The target is the bacterial acyl-coenzyme A thioesterase PaaI.

Target sequence: MKNEATSKNLNLAQAVATEMHRLDKHSQYLGMQVKQISPGYAELSLVVREDMVNGLGICHGGVTFSLADTAFAFACNSRNHRTLALNCAITYSAPARIGDILTAVAQEQVLNGKTGVYDVVVSNQHNEKIAMFRGVSYRTRQQIVANITPN

Starting minibinder sequence: GLEQKKKIKKLTKEIEKLFKQIKKKIEELEKTGKGKTALRIAQSIYSHMVRYFNNEILGKPLTDKTRIKMLEDLLDDAQDLKKMVEEELKRVN

This is the structural model for those sequences.
Amino acid sequence: MKNEATSKNLNLAQAVATEMHRLDKHSQYLGMQVKQISPGYAELSLVVREDMVNGLGICHGGVTFSLADTAFAFACNSRNHRTLALNCAITYSAPARIGDILTAVAQEQVLNGKTGVYDVVVSNQHNEKIAMFRGVSYRTRQQIVANITPN
Amino acid sequence: GLEQKKKIKKLTKEIEKLFKQIKKKIEELEKTGKGKTALRIAQSIYSHMVRYFNNEILGKPLTDKTRIKMLEDLLDDAQDLKKMVEEELKRVN
Repeated sequence: MKNEATSKNLNLAQAVATEMHRLDKHSQYLGMQVKQISPGYAELSLVVREDMVNGLGICHGGVTFSLADTAFAFACNSRNHRTLALNCAITYSAPARIGDILTAVAQEQVLNGKTGVYDVVVSNQHNEKIAMFRGVSYRTRQQIVANITPN
Repeated sequence: GLEQKKKIKKLTKEIEKLFKQIKKKIEELEKTGKGKTALRIAQSIYSHMVRYFNNEILGKPLTDKTRIKMLEDLLDDAQDLKKMVEEELKRVN
């Protein structure tokens, strides 16, 4: 049954994301919400708070980077291979402001054995692109969570 | 059991030995002044493995079965890293 294997992989990806988020004080501090997780895919959001902006009400680029980097991490670890970030680059295309809802969508582009490439697009509530991010990853054999298959 | 504890001790020693070999190879690569990208990658992976070994394997209460599995997986990852650094050393020499 193809649906059983797909459901197992989805459940595993969601379990990995839950464990990662539980342990990640940084993502919790920034108020990140996990919206959707699947193998090689992660969608996370946050609301730009007053303590995230400069004196002009513009969100610091580091907050946007943290959101994109976290989405990248959830996507690249989603198959329960503890995965390291080797290189990350971000391009900012529009300002984010107080009250904006930023959504980062990470998508796996390539996975060649141990090395992966992931693109993350950060958009606001109006679907305007705020940033584009590319991460390069290295998969280990180490696991984030023990394989837990519901029976 | 006693056999599982003997296996844990053996795997731990093998990993510690392999870490020393990898560190030496990384230092050799660094001295060439070549392969900067491979060097940075190897250093990052090595640092991760040492932290994982100390914090997640040695630093947590684990069943013997779980510890053996984690040690075996780490040993294989460390062997892969050693091979990667050795191949880069050959390429730049």

Every structure and outcome here is a computed prediction, with no laboratory measurement behind it.

## Candidate 1: Tyr52 and Asp77

With the binder replacements Tyr52 to Phe and Asp77 to Glu, the predicted association with the target deteriorates. In the starting design, Tyr52 on helix 2 rests against target Gln142. Asp77 on helix 3 forms salt bridges with target Lys114 and Arg141, touches Thr140 and hydrogen-bonds to the Arg141 backbone.

Phe lacks the hydroxyl, while Glu carries the same charge one carbon farther out. Either could disturb the fit, but the candidate has no reliable modelled position to inspect. The starting design stays.

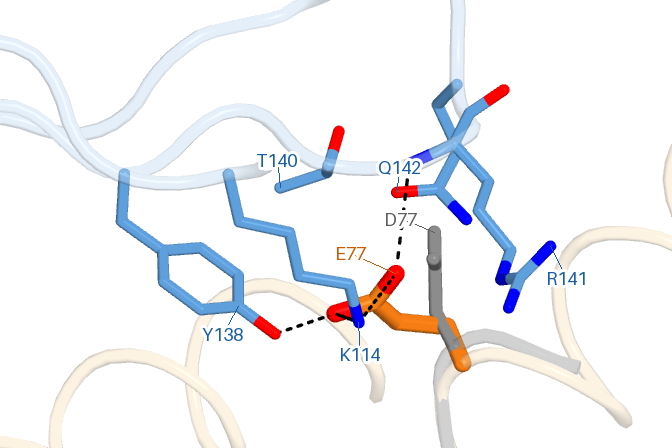
Asp77 to Glu, with the old side chain in gray, the new one in orange, and target Lys114, Tyr138, Thr140, Arg141 and Gln142 in blue. Each close-up shows one of several predicted models, with close polar atoms joined by dashes; only those that persist from model to model count as bonds in the text.

## Candidate 2: Asp73 and Asp80

In this model, Asp73 to Gln with Asp80 to Gln appears to leave the binder worse at binding the target. Both sit on helix 3, where Asp73 lies against target Arg141 and Asp80 forms salt bridges with target Lys114 and Arg141. The new contacts are uncertain, but neutral amides probably suit this positive patch less well than acids do. Neither replacement is kept.

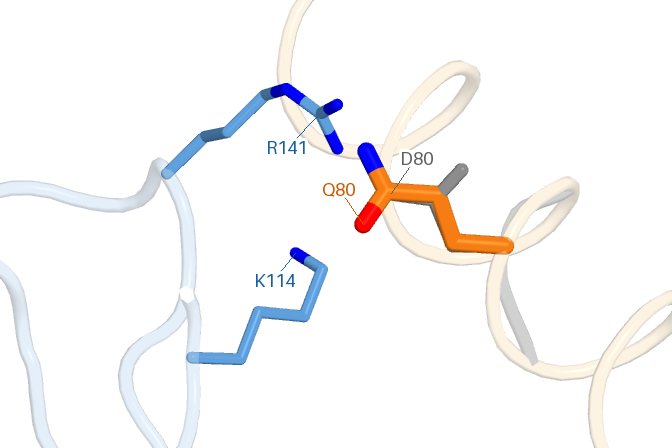
Asp80 to Gln, laid onto the earlier design's pose, beside target Lys114 and Arg141.

## Candidate 3: Ile45

When Ile45 to Tyr is introduced into the best design so far, predicted binding declines sharply. Ile45, on helix 2, makes a hydrophobic contact with target Leu84 and Tyr138. The candidate cannot be placed with confidence, perhaps because a long ring with a polar tip does not fit that space. Ile45 stays.

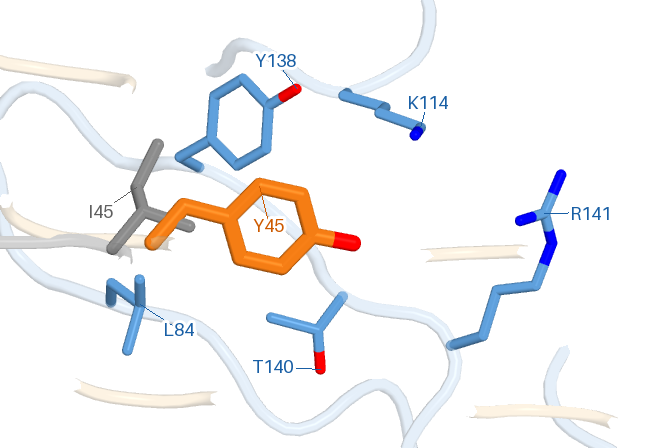
Ile45 to Tyr, with target residues including Leu84 and Tyr138.

## Candidate 4: Asp76

Relative to the best design so far, Asp76 to Gly makes the predicted interaction stronger. Asp76 on helix 3 leans on target Arg141, whereas Gly only grazes it. Elsewhere, binder Tyr52 gains a hydrogen bond to target Gln142. Removing a side chain from this cluster of acids may let the helices settle more favorably against the target. Gly76 is carried forward.

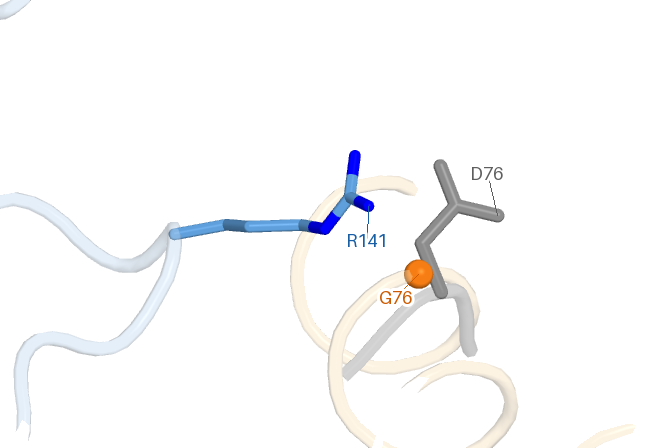
Asp76 to Gly beside target Arg141.

## Candidate 5: Pro61 and Val85

For Pro61 to Lys with Val85 to Ile, the computed binding outlook is likely neutral. Position 61 lies in a binder loop and position 85 on helix 3. Neither keeps a lasting contact with the target before or after, which probably explains the indifference. The pair is not adopted.

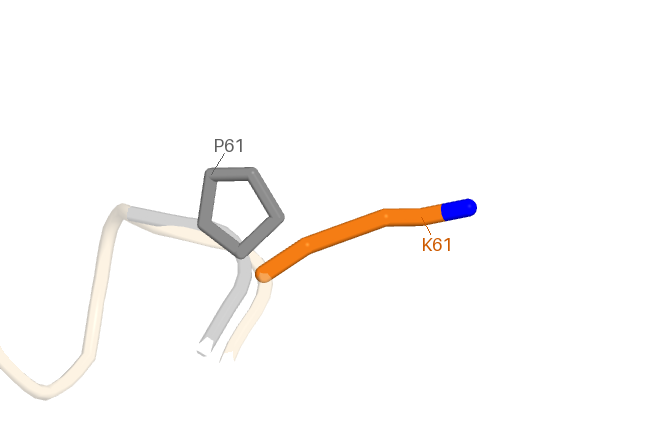
Pro61 to Lys, with no target residue close enough to draw.

## Candidate 6: Tyr52 and Asp77

Combining Tyr52 to Phe with Asp77 to Leu seems to hurt predicted binding badly. In the best design so far, Tyr52 touches target Arg82 and hydrogen-bonds to Gln142, while Asp77 holds target Arg141 by both side chain and backbone. Neither new side chain can make such polar bonds, and no dependable arrangement emerges. The loss cannot be divided between the replacements, and both are dropped.

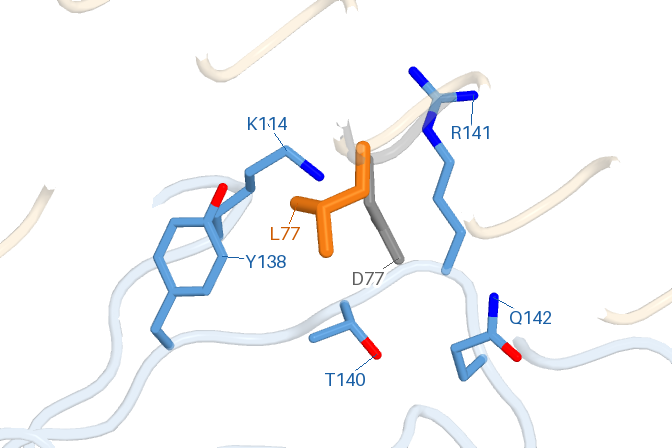
Asp77 to Leu, overlaid on the earlier design's pose, with target residues including Thr140, Arg141 and Gln142.

## Candidate 7: Asp77 and Asp80

With Asp77 to Glu and Asp80 to Tyr, the modelled association deteriorates greatly. Tyr removes the charge that pairs with target Lys114 and Arg141, and Glu may be too long to preserve the bond to the Arg141 backbone. Both explanations are inferences, since the candidate's placement is uncertain. Both aspartates stay.

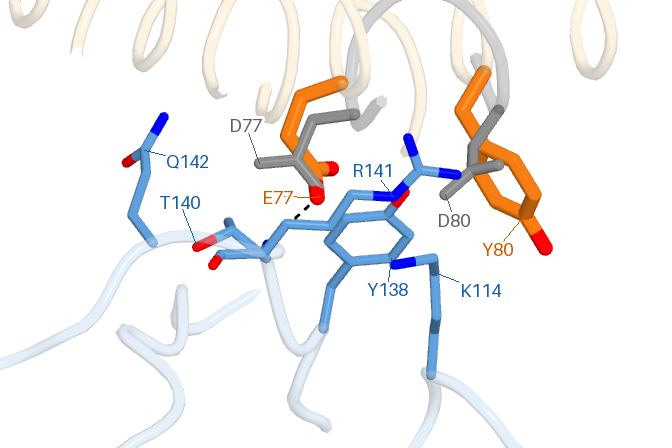
Asp77 to Glu and Asp80 to Tyr, with target residues including Lys114, Thr140 and Arg141.

## Candidate 8: Ile41

In this model, Ile41 to His appears to leave the binder better at binding the target. In the best design so far, Ile41 on helix 2 only brushes Leu86 on a target strand. His sits firmly against that leucine, and binder Ile45 now reaches it too. The flat ring may meet this surface better than a branched chain does. His41 joins Gly76 in the design.

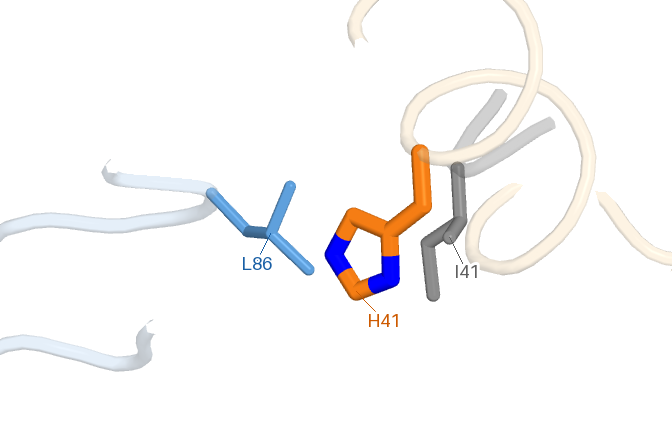
Ile41 to His beside target Leu86.

## Candidate 9: His41

When His41 to Leu enters the best design so far, computed binding declines. Both side chains lie against target Leu86, so the contacts do not explain the difference. Since His outperforms both Ile and Leu, shape or polarity may matter more here than hydrophobicity. His41 is retained.

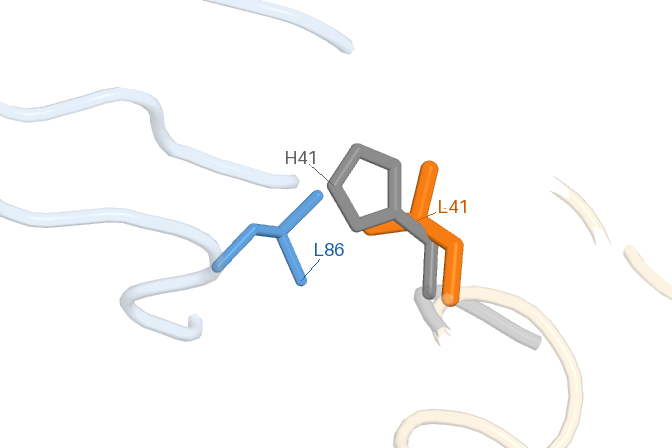
His41 to Leu beside target Leu86.

## Candidate 10: Asp77

Relative to the best design so far, Asp77 to Gly makes the predicted interaction far weaker. By now Asp77 hydrogen-bonds to target Gln142 as well as touching Thr140 and gripping Arg141. Gly has no side chain to do this work, and it may also loosen the helix. The binder finds no convincing placement, and Asp77 stays.

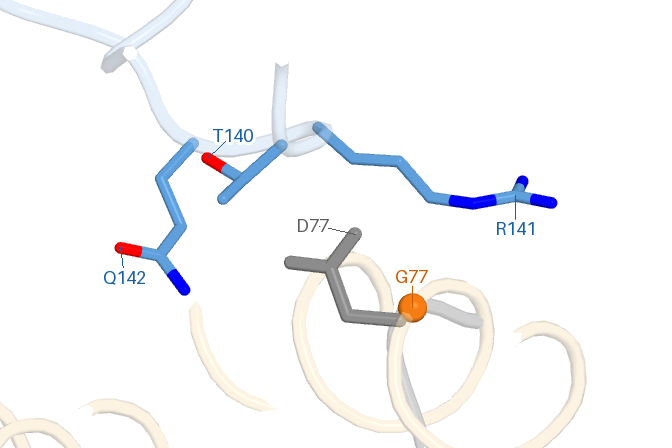
Asp77 to Gly, laid onto the earlier design's pose, near target Thr140, Arg141 and Gln142.

## Candidate 11: Lys69

For Lys69 to Phe, the predicted binding outlook is strongly negative. Lys69, on helix 3, has no persistent contact with the target, and the candidate's position is unresolved, so contacts offer no explanation. A residue can apparently matter without holding the target directly. Lys69 is kept.

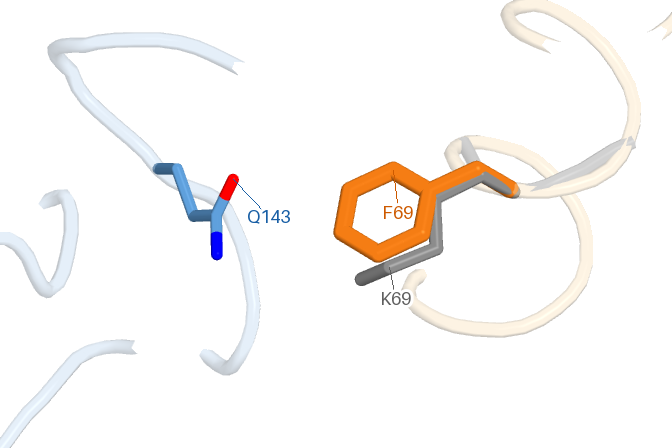
Lys69 to Phe, overlaid on the earlier design's pose, near target Gln143.

## Candidate 12: Asp77

Asp77 to Phe seems to hurt modelled binding severely. The ring can supply neither the salt bridge to target Arg141 nor the hydrogen bonds to that loop, and no trustworthy complex results. Added bulk appears to be no substitute for these polar contacts, and the replacement is discarded.

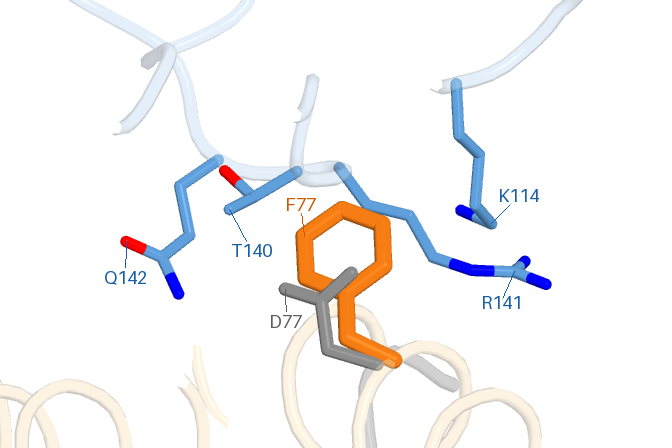
Asp77 to Phe, laid onto the earlier design's pose, with target Lys114, Thr140, Arg141 and Gln142.

## Candidate 13: Lys5

With Lys5 to Glu, the predicted association seems to hold. This reverses a charge on helix 1, where neither residue stays in touch with the target. Charge probably matters little at this position, and the best design so far is unchanged.

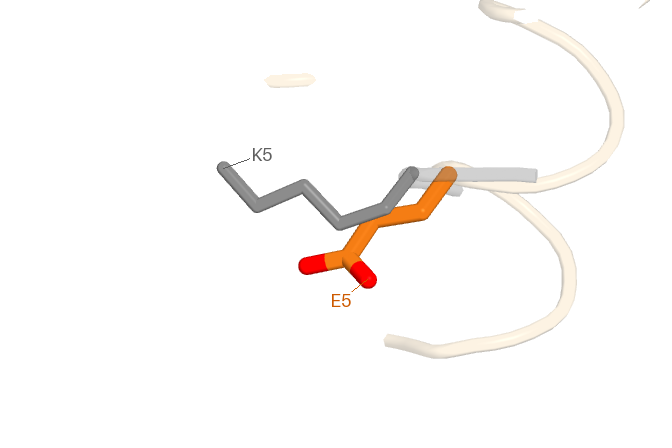
Lys5 to Glu, with no target residue near enough to show.

## Candidate 14: Asp73 and Asp77

In this model, Asp73 to Ala with Asp77 to Phe appears to leave the binder much worse at binding. Both aspartates contact target Arg141, and without them the binder cannot be positioned reliably. Phe77 alone already causes a large predicted loss, so this says little about Ala73. Neither is carried forward.

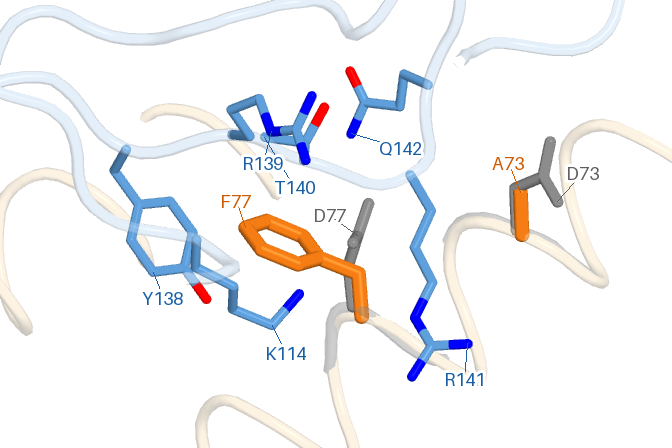
Asp73 to Ala and Asp77 to Phe, overlaid on the earlier design's pose, with target Lys114 and Tyr138 through Gln142.

## Candidate 15: Asp77

When Asp77 to Lys is introduced, expected binding falls steeply. A long, positive side chain takes the place of the acid that pairs with target Arg141. The new geometry is uncertain, and repulsion may contribute, but uncharged Gly and Phe also fare badly. The likely common cause is the loss of the carboxylate, so Asp77 remains.

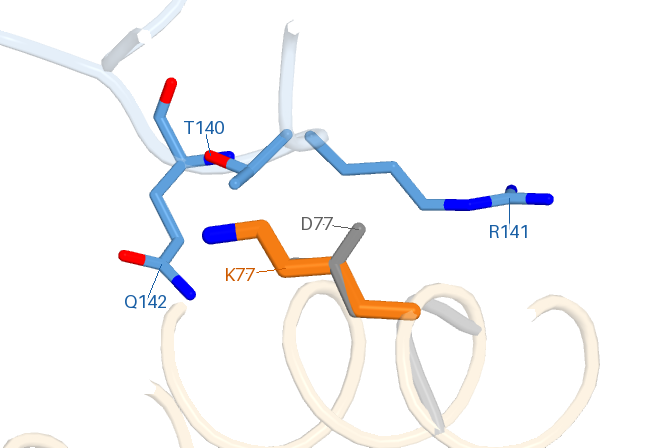
Asp77 to Lys, laid onto the earlier design's pose, near target Thr140, Arg141 and Gln142.

## Candidate 16: Arg40

Relative to the best design so far, Arg40 to Lys makes the computed interaction neither stronger nor weaker. Arg40 on helix 2 hydrogen-bonds to the backbone of target Leu86, while Lys keeps the charge but makes no stable contact. That bond therefore seems to contribute little. Arg40 stays.

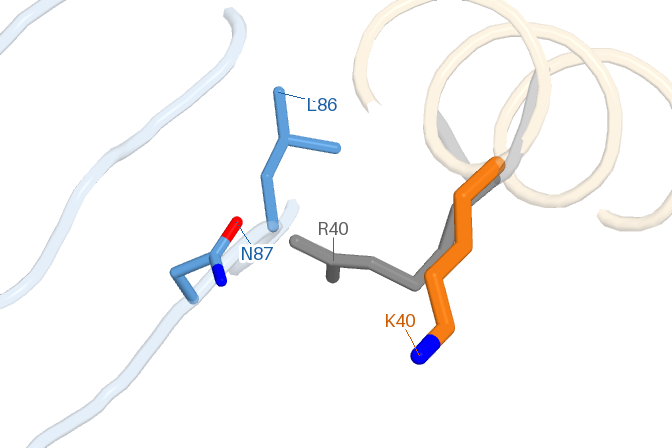
Arg40 to Lys near target Leu86 and Asn87.

## Candidate 17: Ser44 and Met49

For Ser44 to Ile with Met49 to Asn, the predicted binding outlook is strongly positive. Neither original residue, both on helix 2, engages the target consistently. Ile44 now lightly touches target Leu84, Ala85 and Leu86, and Asn49 hydrogen-bonds to target Gln142. Binder His48 gains contact with target Arg82, while binder Ile45 loses its contact with Leu86.

Ile plausibly suits the nonpolar strand, and the Asn amide the polar loop. Because they arrive together, neither can take the credit alone. Both are kept.

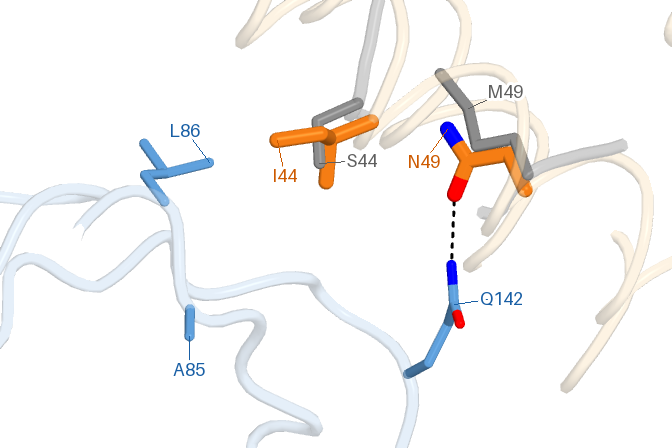
Ser44 to Ile and Met49 to Asn, with target Ala85, Leu86 and Gln142.

## What the target wants from a binder

Candidate 17 is the best design overall and is predicted to bind far better than the start. It carries Ile41 to His, Ser44 to Ile, Met49 to Asn and Asp76 to Gly, and its interface is modelled with confidence.

Final sequence: GLEQKKKIKKLTKEIEKLFKQIKKKIEELEKTGKGKTALRHAQIIYSHNVRYFNNEILGKPLTDKTRIKMLEDLLGDAQDLKKMVEEELKRVN

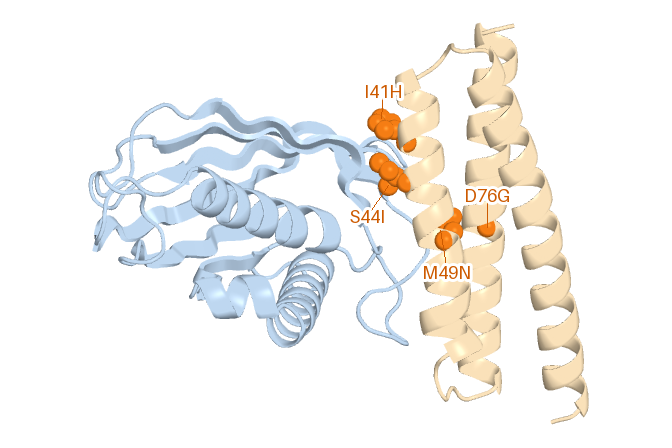
The final complex, with the target in pale blue, the binder in pale orange and the side chains that differ from the start as orange spheres.

On binder helix 3, the predictions favor short acids facing target Lys114 and Arg141. Asp77 has the clearest support, since it combines a salt bridge with hydrogen bonds to the target loop, and every candidate that replaces it does worse. Asp73 and Asp80 also seem worth keeping, though they are changed only in paired replacements. An acid is not favored everywhere, as position 76 does better with Gly.

On binder helix 2, the predictions favor a close fit to the target's hydrophobic strand residues, with His41 against Leu86 and Ile45 against Leu84 and Tyr138. Farther along, binder His48, Asn49 and Tyr52 offer polar groups and rings around target Gln142. Nonpolar Ile44 and polar Asn49 are supported as a pair.

The predictions argue against stripping charge from position 77, putting bulky Tyr at 45, or using Ile or Leu at 41. They also disfavor Phe at 69, even though the lysine there makes no lasting contact with the target.